# Substitutions in a nanobody against a Ramlibacter DUF4242 protein

The target was a DUF4242 domain-containing protein from *Ramlibacter tataouinensis*, and the sequence used may be one domain of it.

Target sequence: MALFVIEREFAEQLELTADSVRLVSKINAETGVHWLFSFLSADKKKTYCLYEAPNAEAIREAARRANVPADVIVEVSEFRPESLV

The binder was a 113-residue nanobody (VHH), numbered here sequentially rather than by an antibody scheme.

Starting nanobody: DVQLVESGGGLVQPGGSLRLSCAASESSVSTHTMAWYRQGPGEQRELVAVIFSSGSIEYADSVKGRFTISRDNAKNMVYLLMSNLRPEDTAVYYCNRLLLPPWGQGTQVTVSS

Predicted starting complex, target first:
Amino acid sequence: MALFVIEREFAEQLELTADSVRLVSKINAETGVHWLFSFLSADKKKTYCLYEAPNAEAIREAARRANVPADVIVEVSEFRPESLV
Amino acid sequence: DVQLVESGGGLVQPGGSLRLSCAASESSVSTHTMAWYRQGPGEQRELVAVIFSSGSIEYADSVKGRFTISRDNAKNMVYLLMSNLRPEDTAVYYCNRLLLPPWGQGTQVTVSS
């Protein structure tokens, strides 16, 4: 499992409901990915989502099933200022 | 540019049945999560039933045991069989892929004594 940031750009402002979150969680479980959290842009048209996944293809499959963009997928690692010697 | 066209709505008495159809213009319904939503007068659109690409199915509590979602991958169709209909089931019904517009025109279901 590796850590990924996914950039998603939406044509209209994003409106999430508890139902949409639950359904996305089901899809993520079926595809082997785990949604940790997201940042939402101020205009509500862009998200930056942090995921755990085996690879980017699992993220693309989850996105396809959920009908959400996965415009950029970048493997990342956490970097905190206090972690530097 | 996926087009989803709903049909099969109508006027029915309480306790009656209807089958709604959803025709998809381009994509295989087997590769996407497909859902039925409904919107009553002055109400927000609510999720009714979901069929996941895995074949897993979920229903809203208000329709469990009365509604059945299914799909025909060869015909690129999704169905909602509605049984034992109640006046509170009166709404415009929409099919969509999960989460995002565009919404079709929907198909009106009216349950009236």
């Amino acid at each position: 499992m590796a850590l990924f940031v996914i950039e998603r750009e939406f044509a209209e402002q994003l409106e999430l409901t508890a139902d949409s979150v639950r359904l996305v969680s089901k899809i993520n479980a079926e595809t082997g990915v785990h949604w940790l959290f997201s940042f939402l842009s101020a205009d509500k048209k862009k998200t930056y989502c942090l995921y755990e996944a085996p690879n980017a293809e699992a993220i693309r499959e989850a996105a396809r099933r959920a009908n959400v963009p996965a415009d950029v997928i970048v493997e990342v690692s956490e970097f905190r200022p206090e972690s530097l010697v | 540019d996926v087009q989803l066209v709903e049909s099969g709505g109508g006027l029915v008495q309480p306790g009656g049945s209807l089958r709604l159809s959803c025709a998809a213009s381009e994509s295989s319904v087997s590769t996407h999560t497909m859902a039925w939503y409904r919107q009553g007068p002055g109400e927000q659109r609510e999720l009714v039933a979901v069929i996941f690409s895995s074949g897993s199915i979920e229903y809203a509590d208000s329709v469990k045991g009365r509604f059945t979602i299914s799909r025909d991958n060869a015909k690129n169709m999704v169905y909602l069989l509605m049984s034992n209909l109640r006046p509170e089931d009166t709404a415009v019904y929409y099919c969509n892929r999960l989460l995002l517009p565009p919404w079709g025109q929907g198909t009106q279901v009216t349950v009236s004594s």

The site centred on two helical stretches of the target. One carried the hydrophobic Leu23, Val24 and Ile27 among the charged Arg22, Lys26 and Glu30. The other carried Arg64, Arg65 and Ala66, and led into a loop at Asn67. Phe10 and the loop following it lay to one side.

Every structure, and every gain, loss or tie described here, was computed rather than measured. Each step altered the working design, the best sequence up to that point, and was compared with it.

## Step 1: T31S and S54T

The binder's Thr31, in CDR1, grazed target Arg64 and Arg65, while Ser54, in CDR2, hydrogen-bonded to target Glu30. With both substituted, predicted affinity was lower. No reliable pose emerged, so contacts could not show why exchanging such similar residues mattered.

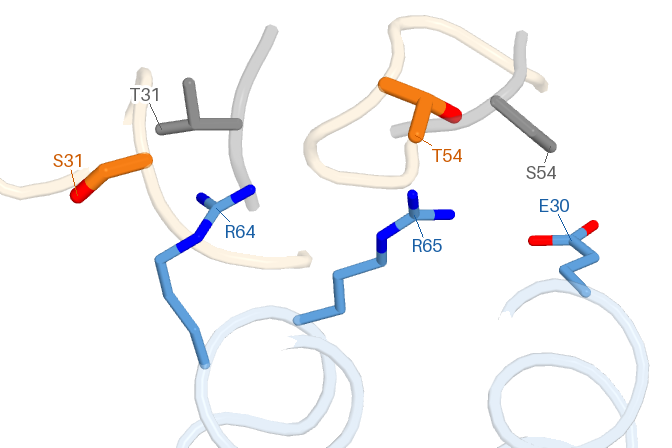
T31S and S54T near target Glu30, Arg64 and Arg65, with old side chains gray, new ones orange and target residues blue. In every panel, a dashed line is a polar contact in that particular model; the text goes by what most predictions agree on, which may be fewer bonds.

## Step 2: F52E

Phe52, in CDR2, lay against the target's Leu23, Lys26 and Ile27. Glutamate there was predicted to bind far worse, and the complex could not be modelled with confidence. A charged carboxylate was probably a poor replacement for a ring covering hydrophobic surface, even with a lysine nearby.

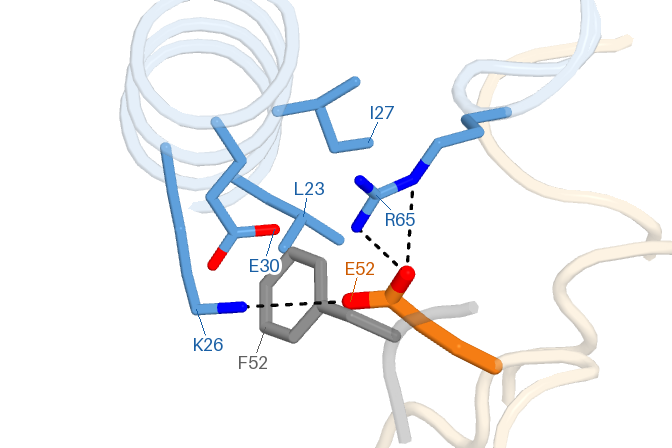
F52E with target Leu23, Lys26 and Ile27.

## Step 3: L98M and P101K

In CDR3, Leu98 touched target Leu23 and Ala66, and Pro101 touched target Glu12. Predicted affinity was essentially unchanged by the pair, which was not kept. Met98 additionally reached Val24 and Ile27, and Lys101 added a salt bridge to Glu15. However, binder Leu99 and Leu100 lost their hold on target Ser20 and Phe10, perhaps cancelling those gains.

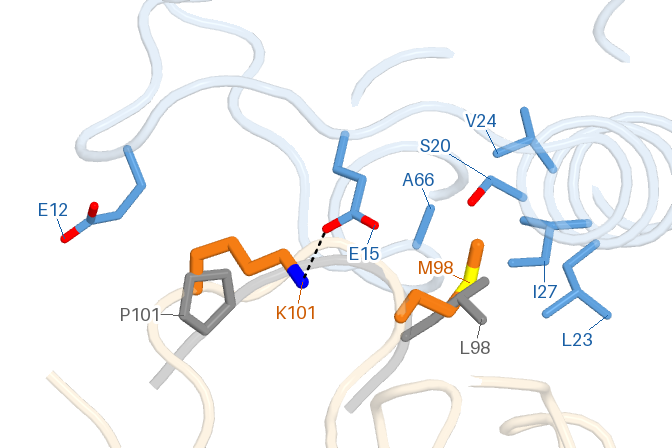
L98M and P101K with target Glu12, Glu15, Leu23, Val24, Ile27 and Ala66.

## Step 4: F52I and L98M

This step replaced Phe52, which covered target Leu23, Lys26 and Ile27, and Leu98, which met Leu23 and Ala66. Predicted affinity was much lower, with no dependable pose. Since Met98 had been tolerated in step 3, suspicion fell on Ile52: hydrophobicity without a broad ring may not have been enough.

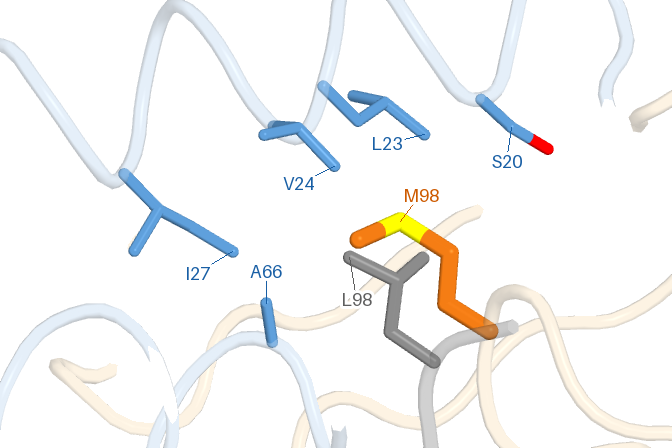
L98M with target Leu23, Val24, Ile27 and Ala66.

## Step 5: S54L and L100Y

Ser54 supplied a hydrogen bond to target Glu30, and Leu100 rested on target Phe10. The variant was predicted to bind much worse, and its placement was uncertain. Leucine's side chain cannot hydrogen-bond, but the larger tyrosine could also have been responsible.

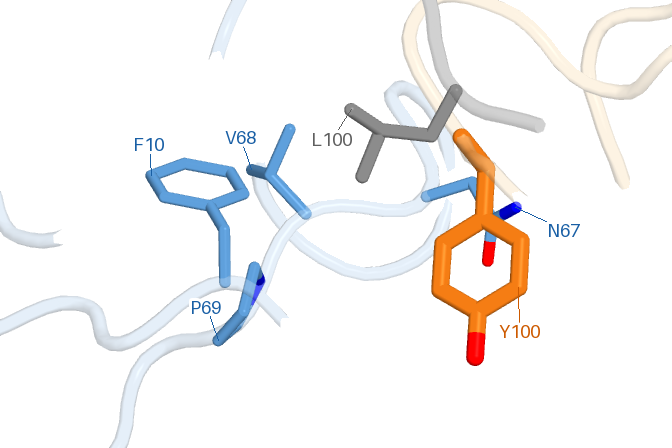
L100Y with target Phe10, Asn67, Val68 and Pro69.

## Step 6: E58S and P101H

Glu58, in CDR2, formed a salt bridge with target Arg22, while Pro101 sat against target Glu12. Substituting both gave far lower predicted affinity and no trustworthy structure. Losing either the charge pair or proline's constraint on CDR3 might have accounted for it.

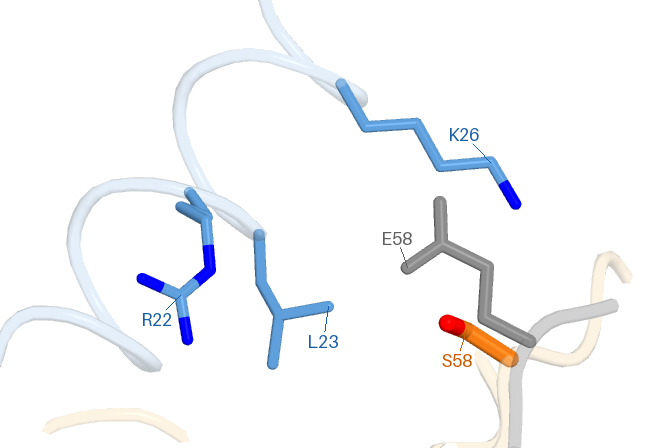
E58S with target Arg22, Leu23 and Lys26.

## Step 7: T31D

Thr31 made only glancing contact with target Arg64 and Arg65. With aspartate in its place, the nanobody was predicted to bind better, and this became the working design. Asp31 formed a salt bridge and a backbone hydrogen bond with Arg64, and binder His32 gained a hydrogen bond to that arginine's backbone. The negative charge likely turned a loose contact into an anchor for CDR1.

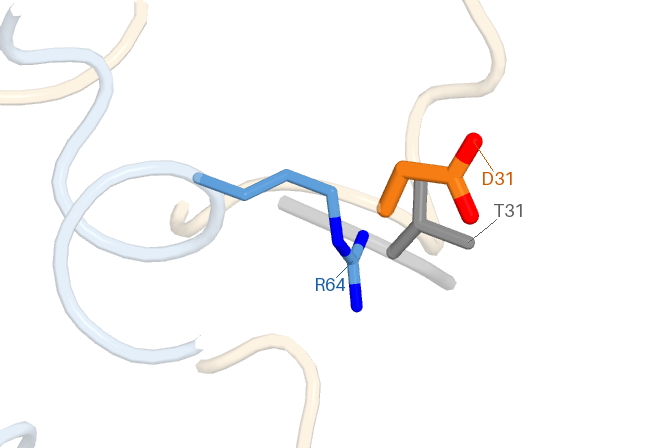
T31D beside target Arg64.

## Step 8: S53W and E58Q

Ser53, in CDR2, leaned on target Arg65 and hydrogen-bonded to it, and Glu58 paired with target Arg22. Predicted affinity fell sharply, and no convincing pose was found. Tryptophan may have crowded the site, and glutamine lacks the charge for a salt bridge, but their effects could not be separated.

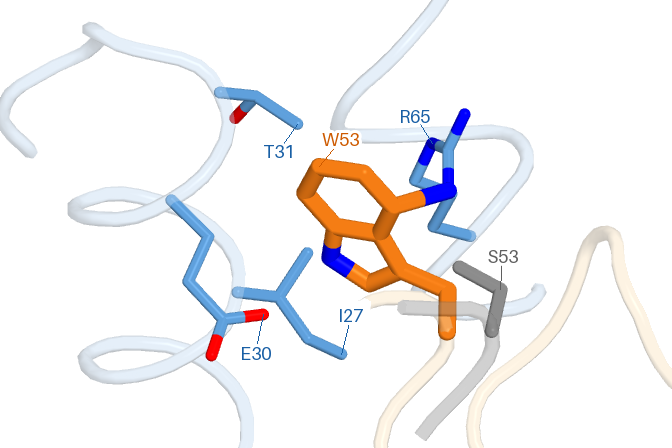
S53W with the target's Ile27, Glu30, Thr31 and Arg65.

## Step 9: T33P and L100S

Thr33, in CDR1, hydrogen-bonded to the backbone of target Arg65 through both its side chain and its own backbone. Leu100 touched target Phe10 and Asn67. This combination was predicted to bind far worse, leaving the binding mode unresolved. Proline has no backbone NH to donate and serine offers little nonpolar surface, so either could have hurt.

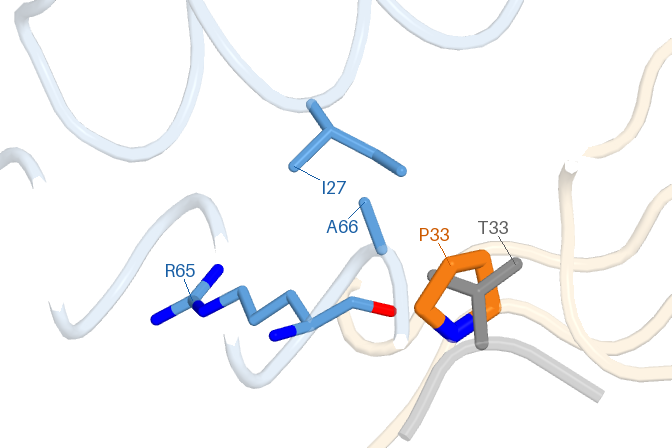
T33P with target Ile27, Arg65 and Ala66.

## Step 10: D31N and S54D

Asp31 held target Arg64 by a salt bridge and a backbone hydrogen bond, while Ser54 bonded to target Glu30. Predicted affinity was much lower for the pair, which could not be placed reliably. Plausibly, both worsened the electrostatics, one removing a favorable charge and the other putting an acid near an acid.

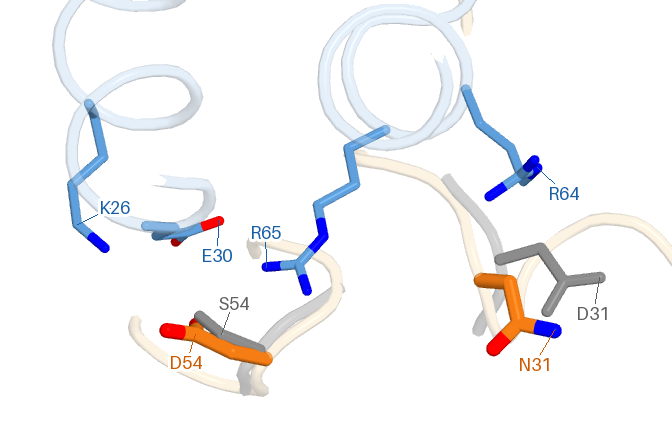
D31N and S54D with target Glu30, Arg64 and Arg65.

## Step 11: D31Y and S54K

The same binder residues, the partners of target Arg64 and Glu30, became tyrosine and lysine. The result was predicted to bind far worse and had no well-defined pose. Lysine could in principle pair with Glu30, but any benefit may have been outweighed by its length or the loss of Asp31.

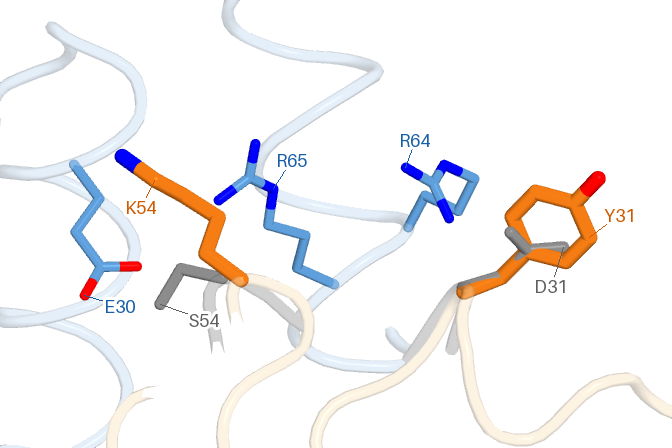
D31Y and S54K with target Glu30, Arg64 and Arg65.

## Step 12: L98N and L99V

These CDR3 neighbors both met the target, Leu98 at Leu23 and Ala66, and Leu99 at Ser20 and Val24. Predicted affinity was far higher, and both substitutions entered the working design.

Asn98 lay against target Asn67, which binder His32 now touched as well. Val99 took over the contacts with Leu23 and Ala66, kept Val24, and made backbone hydrogen bonds to Ser20 and Ala66. The loop appeared to have reseated itself, with a compact hydrophobic residue bridging the two helices. Neither substitution was tested alone, so the credit belonged to the pair.

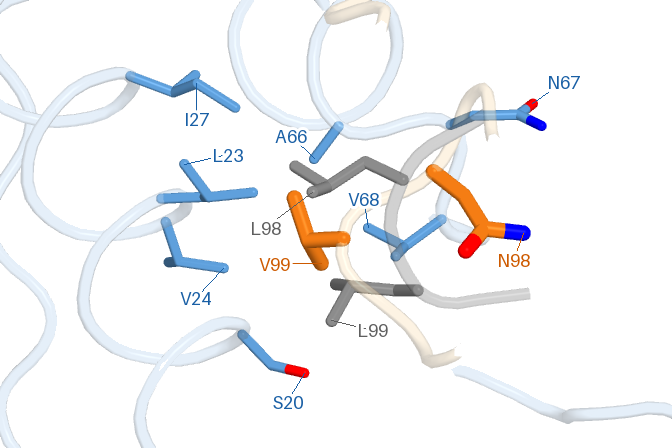
L98N and L99V with target Ser20, Leu23, Val24, Ala66 and Asn67.

## Step 13: S53D

Ser53 still touched and hydrogen-bonded to target Arg65. Aspartate alone lowered predicted affinity greatly. With no credible pose, the cause stayed uncertain, though the spot may have had little room for a larger, charged group. A neighboring arginine was evidently no guarantee that an acid would fit.

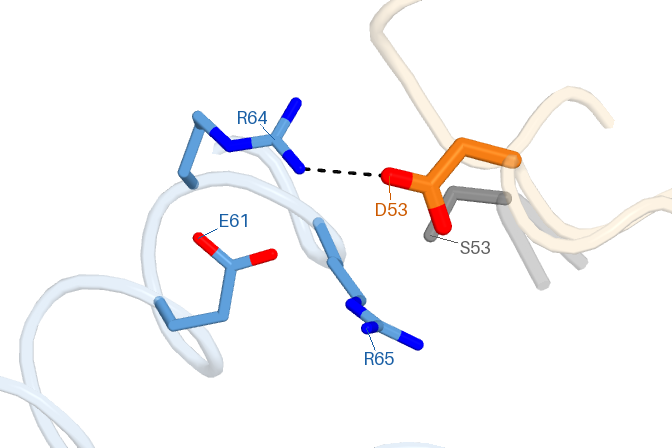
S53D with target Glu61, Arg64 and Arg65.

## Step 14: D31P and S53D

Here proline replaced Asp31, the salt-bridge partner of target Arg64, and aspartate replaced Ser53 beside target Arg65. The design was predicted to bind much worse, without a settled pose. S53D had done as much on its own, so little could be learned about proline.

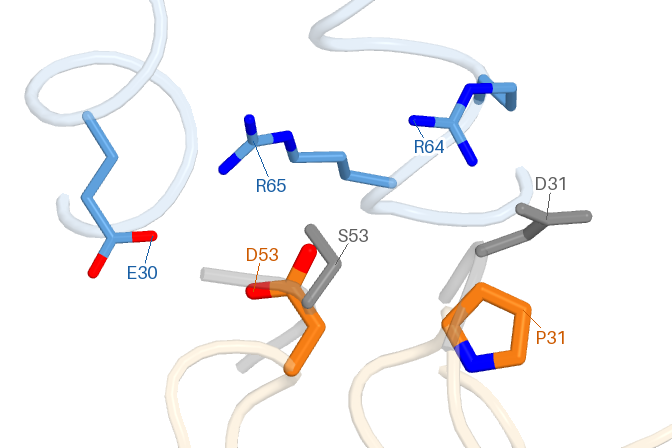
D31P and S53D with target Glu30, Arg64 and Arg65.

## Step 15: R97Y and L100D

In CDR3, Arg97 only brushed target Ala66 and Asn67, while Leu100 nestled against target Phe10 and Leu14. Predicted affinity came out lower. Tyr97 rested on Asn67, and Asp100 touched Leu14 and Glu15, hydrogen-bonding to the latter's backbone. The Phe10 contact was gone, and the new polar bond may not have repaid that loss.

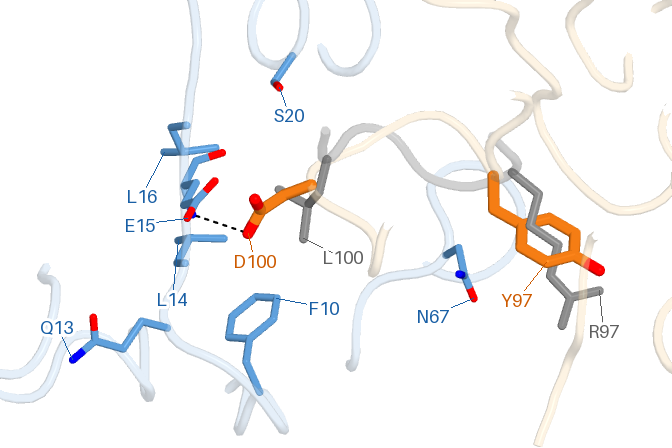
R97Y and L100D with target Phe10, Leu14, Glu15 and Asn67.

## Step 16: H32Q and L100S

His32, in CDR1, bonded to the backbone of target Arg64 and touched Asn67, while Leu100 covered target Phe10 and Leu14. This variant was predicted to bind far worse.

Gln32 kept the hydrogen bond but lost Asn67, and Ser100 merely skimmed Leu14. Binder Thr33 gained contact with target Ile27 but lost its side-chain bond to Arg65, and binder Glu58 gained a salt bridge to target Lys26. Reduced packing at the two substituted positions probably outweighed the gains.

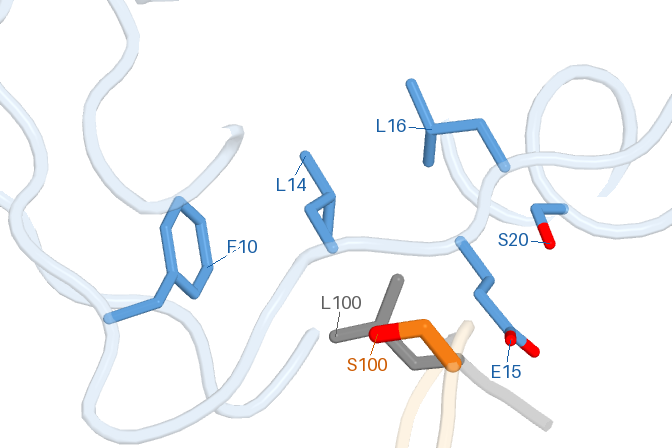
L100S with target Phe10, Leu14 and Glu15.

## Step 17: D31G and S54L

Asp31 paired with target Arg64, and Ser54 with target Glu30. Glycine and leucine together gave much lower predicted affinity and no clear pose. Neither can reproduce those polar side-chain contacts, although their separate costs remained unknown.

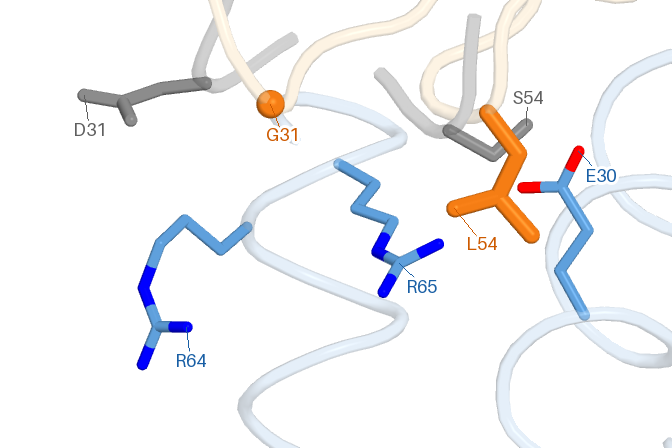
D31G and S54L with target Glu30, Arg64 and Arg65.

## Step 18: T33V and F52Y

Thr33 hydrogen-bonded to the backbone of target Arg65, and Phe52 lay across target Leu23, Lys26 and Ile27. The pair was predicted to bind better and was kept.

Val33 gave up the hydroxyl's bond but retained the backbone-to-backbone one and added contact with Ile27. Tyr52 kept all of phenylalanine's partners. Extra hydrophobic packing with the ring preserved was a plausible reason, though neither substitution was isolated.

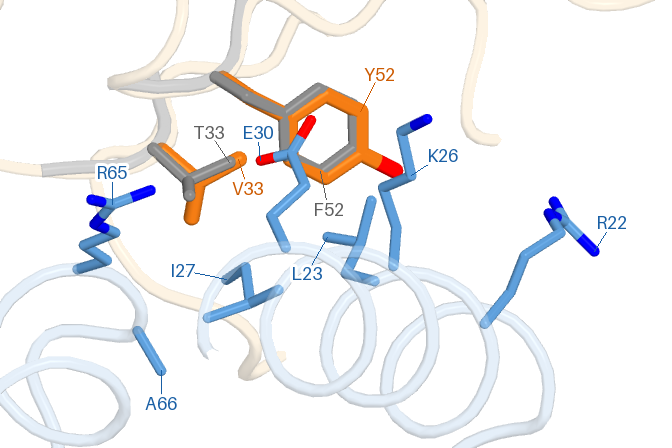
T33V and F52Y with target Leu23, Lys26, Ile27 and Arg65.

## The resulting design

The best design overall carried T31D, T33V, F52Y, L98N and L99V. It was predicted to bind far better than the starting nanobody, with a confidently modelled interface.

Final sequence: DVQLVESGGGLVQPGGSLRLSCAASESSVSDHVMAWYRQGPGEQRELVAVIYSSGSIEYADSVKGRFTISRDNAKNMVYLLMSNLRPEDTAVYYCNRNVLPPWGQGTQVTVSS

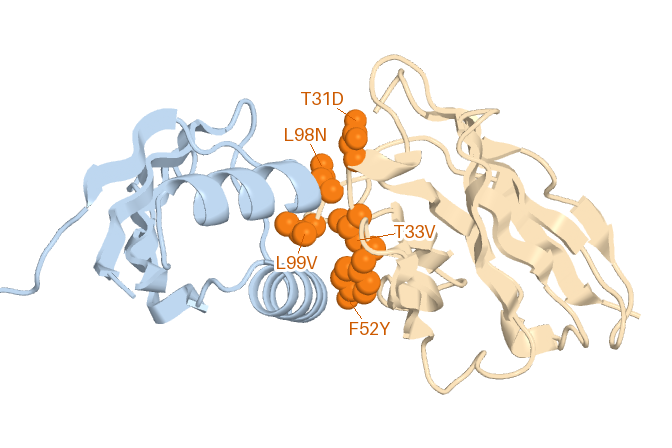
The whole final complex, with the target pale blue, the binder pale orange and side chains that differ from the start as orange spheres.

## What this target wants from a binder

The predictions favored hydrophobic cover for the target's Leu23, Val24 and Ile27. This came from an aromatic ring at binder position 52 and compact valines at 33 and 99, supported by Val50 and framework Leu47. Both valines arrived with partner substitutions, Val99 alongside the polar Asn98. Leucine at 100 was favored for the separate patch at target Phe10 and Leu14.

Around target residues 64 to 67, the predictions favored an acid at binder position 31 facing Arg64, the only gain traced to a single substitution. Binder His32, Val33, Arg97 and Val99 added hydrogen bonds involving the backbone. Small serines remained preferred at 53, beside target Arg65, and at 54, bonded to target Glu30, although 54 was only ever changed in pairs.

The clearest things to avoid were glutamate at binder position 52 and aspartate at 53. Combinations that removed Asp31, Ser54 or Leu100, or put proline at 33, also had lower predicted affinity. So did those replacing Glu58, although its salt bridge was absent from the final model. Added charge pairs were no assurance of a predicted gain when packing was lost elsewhere.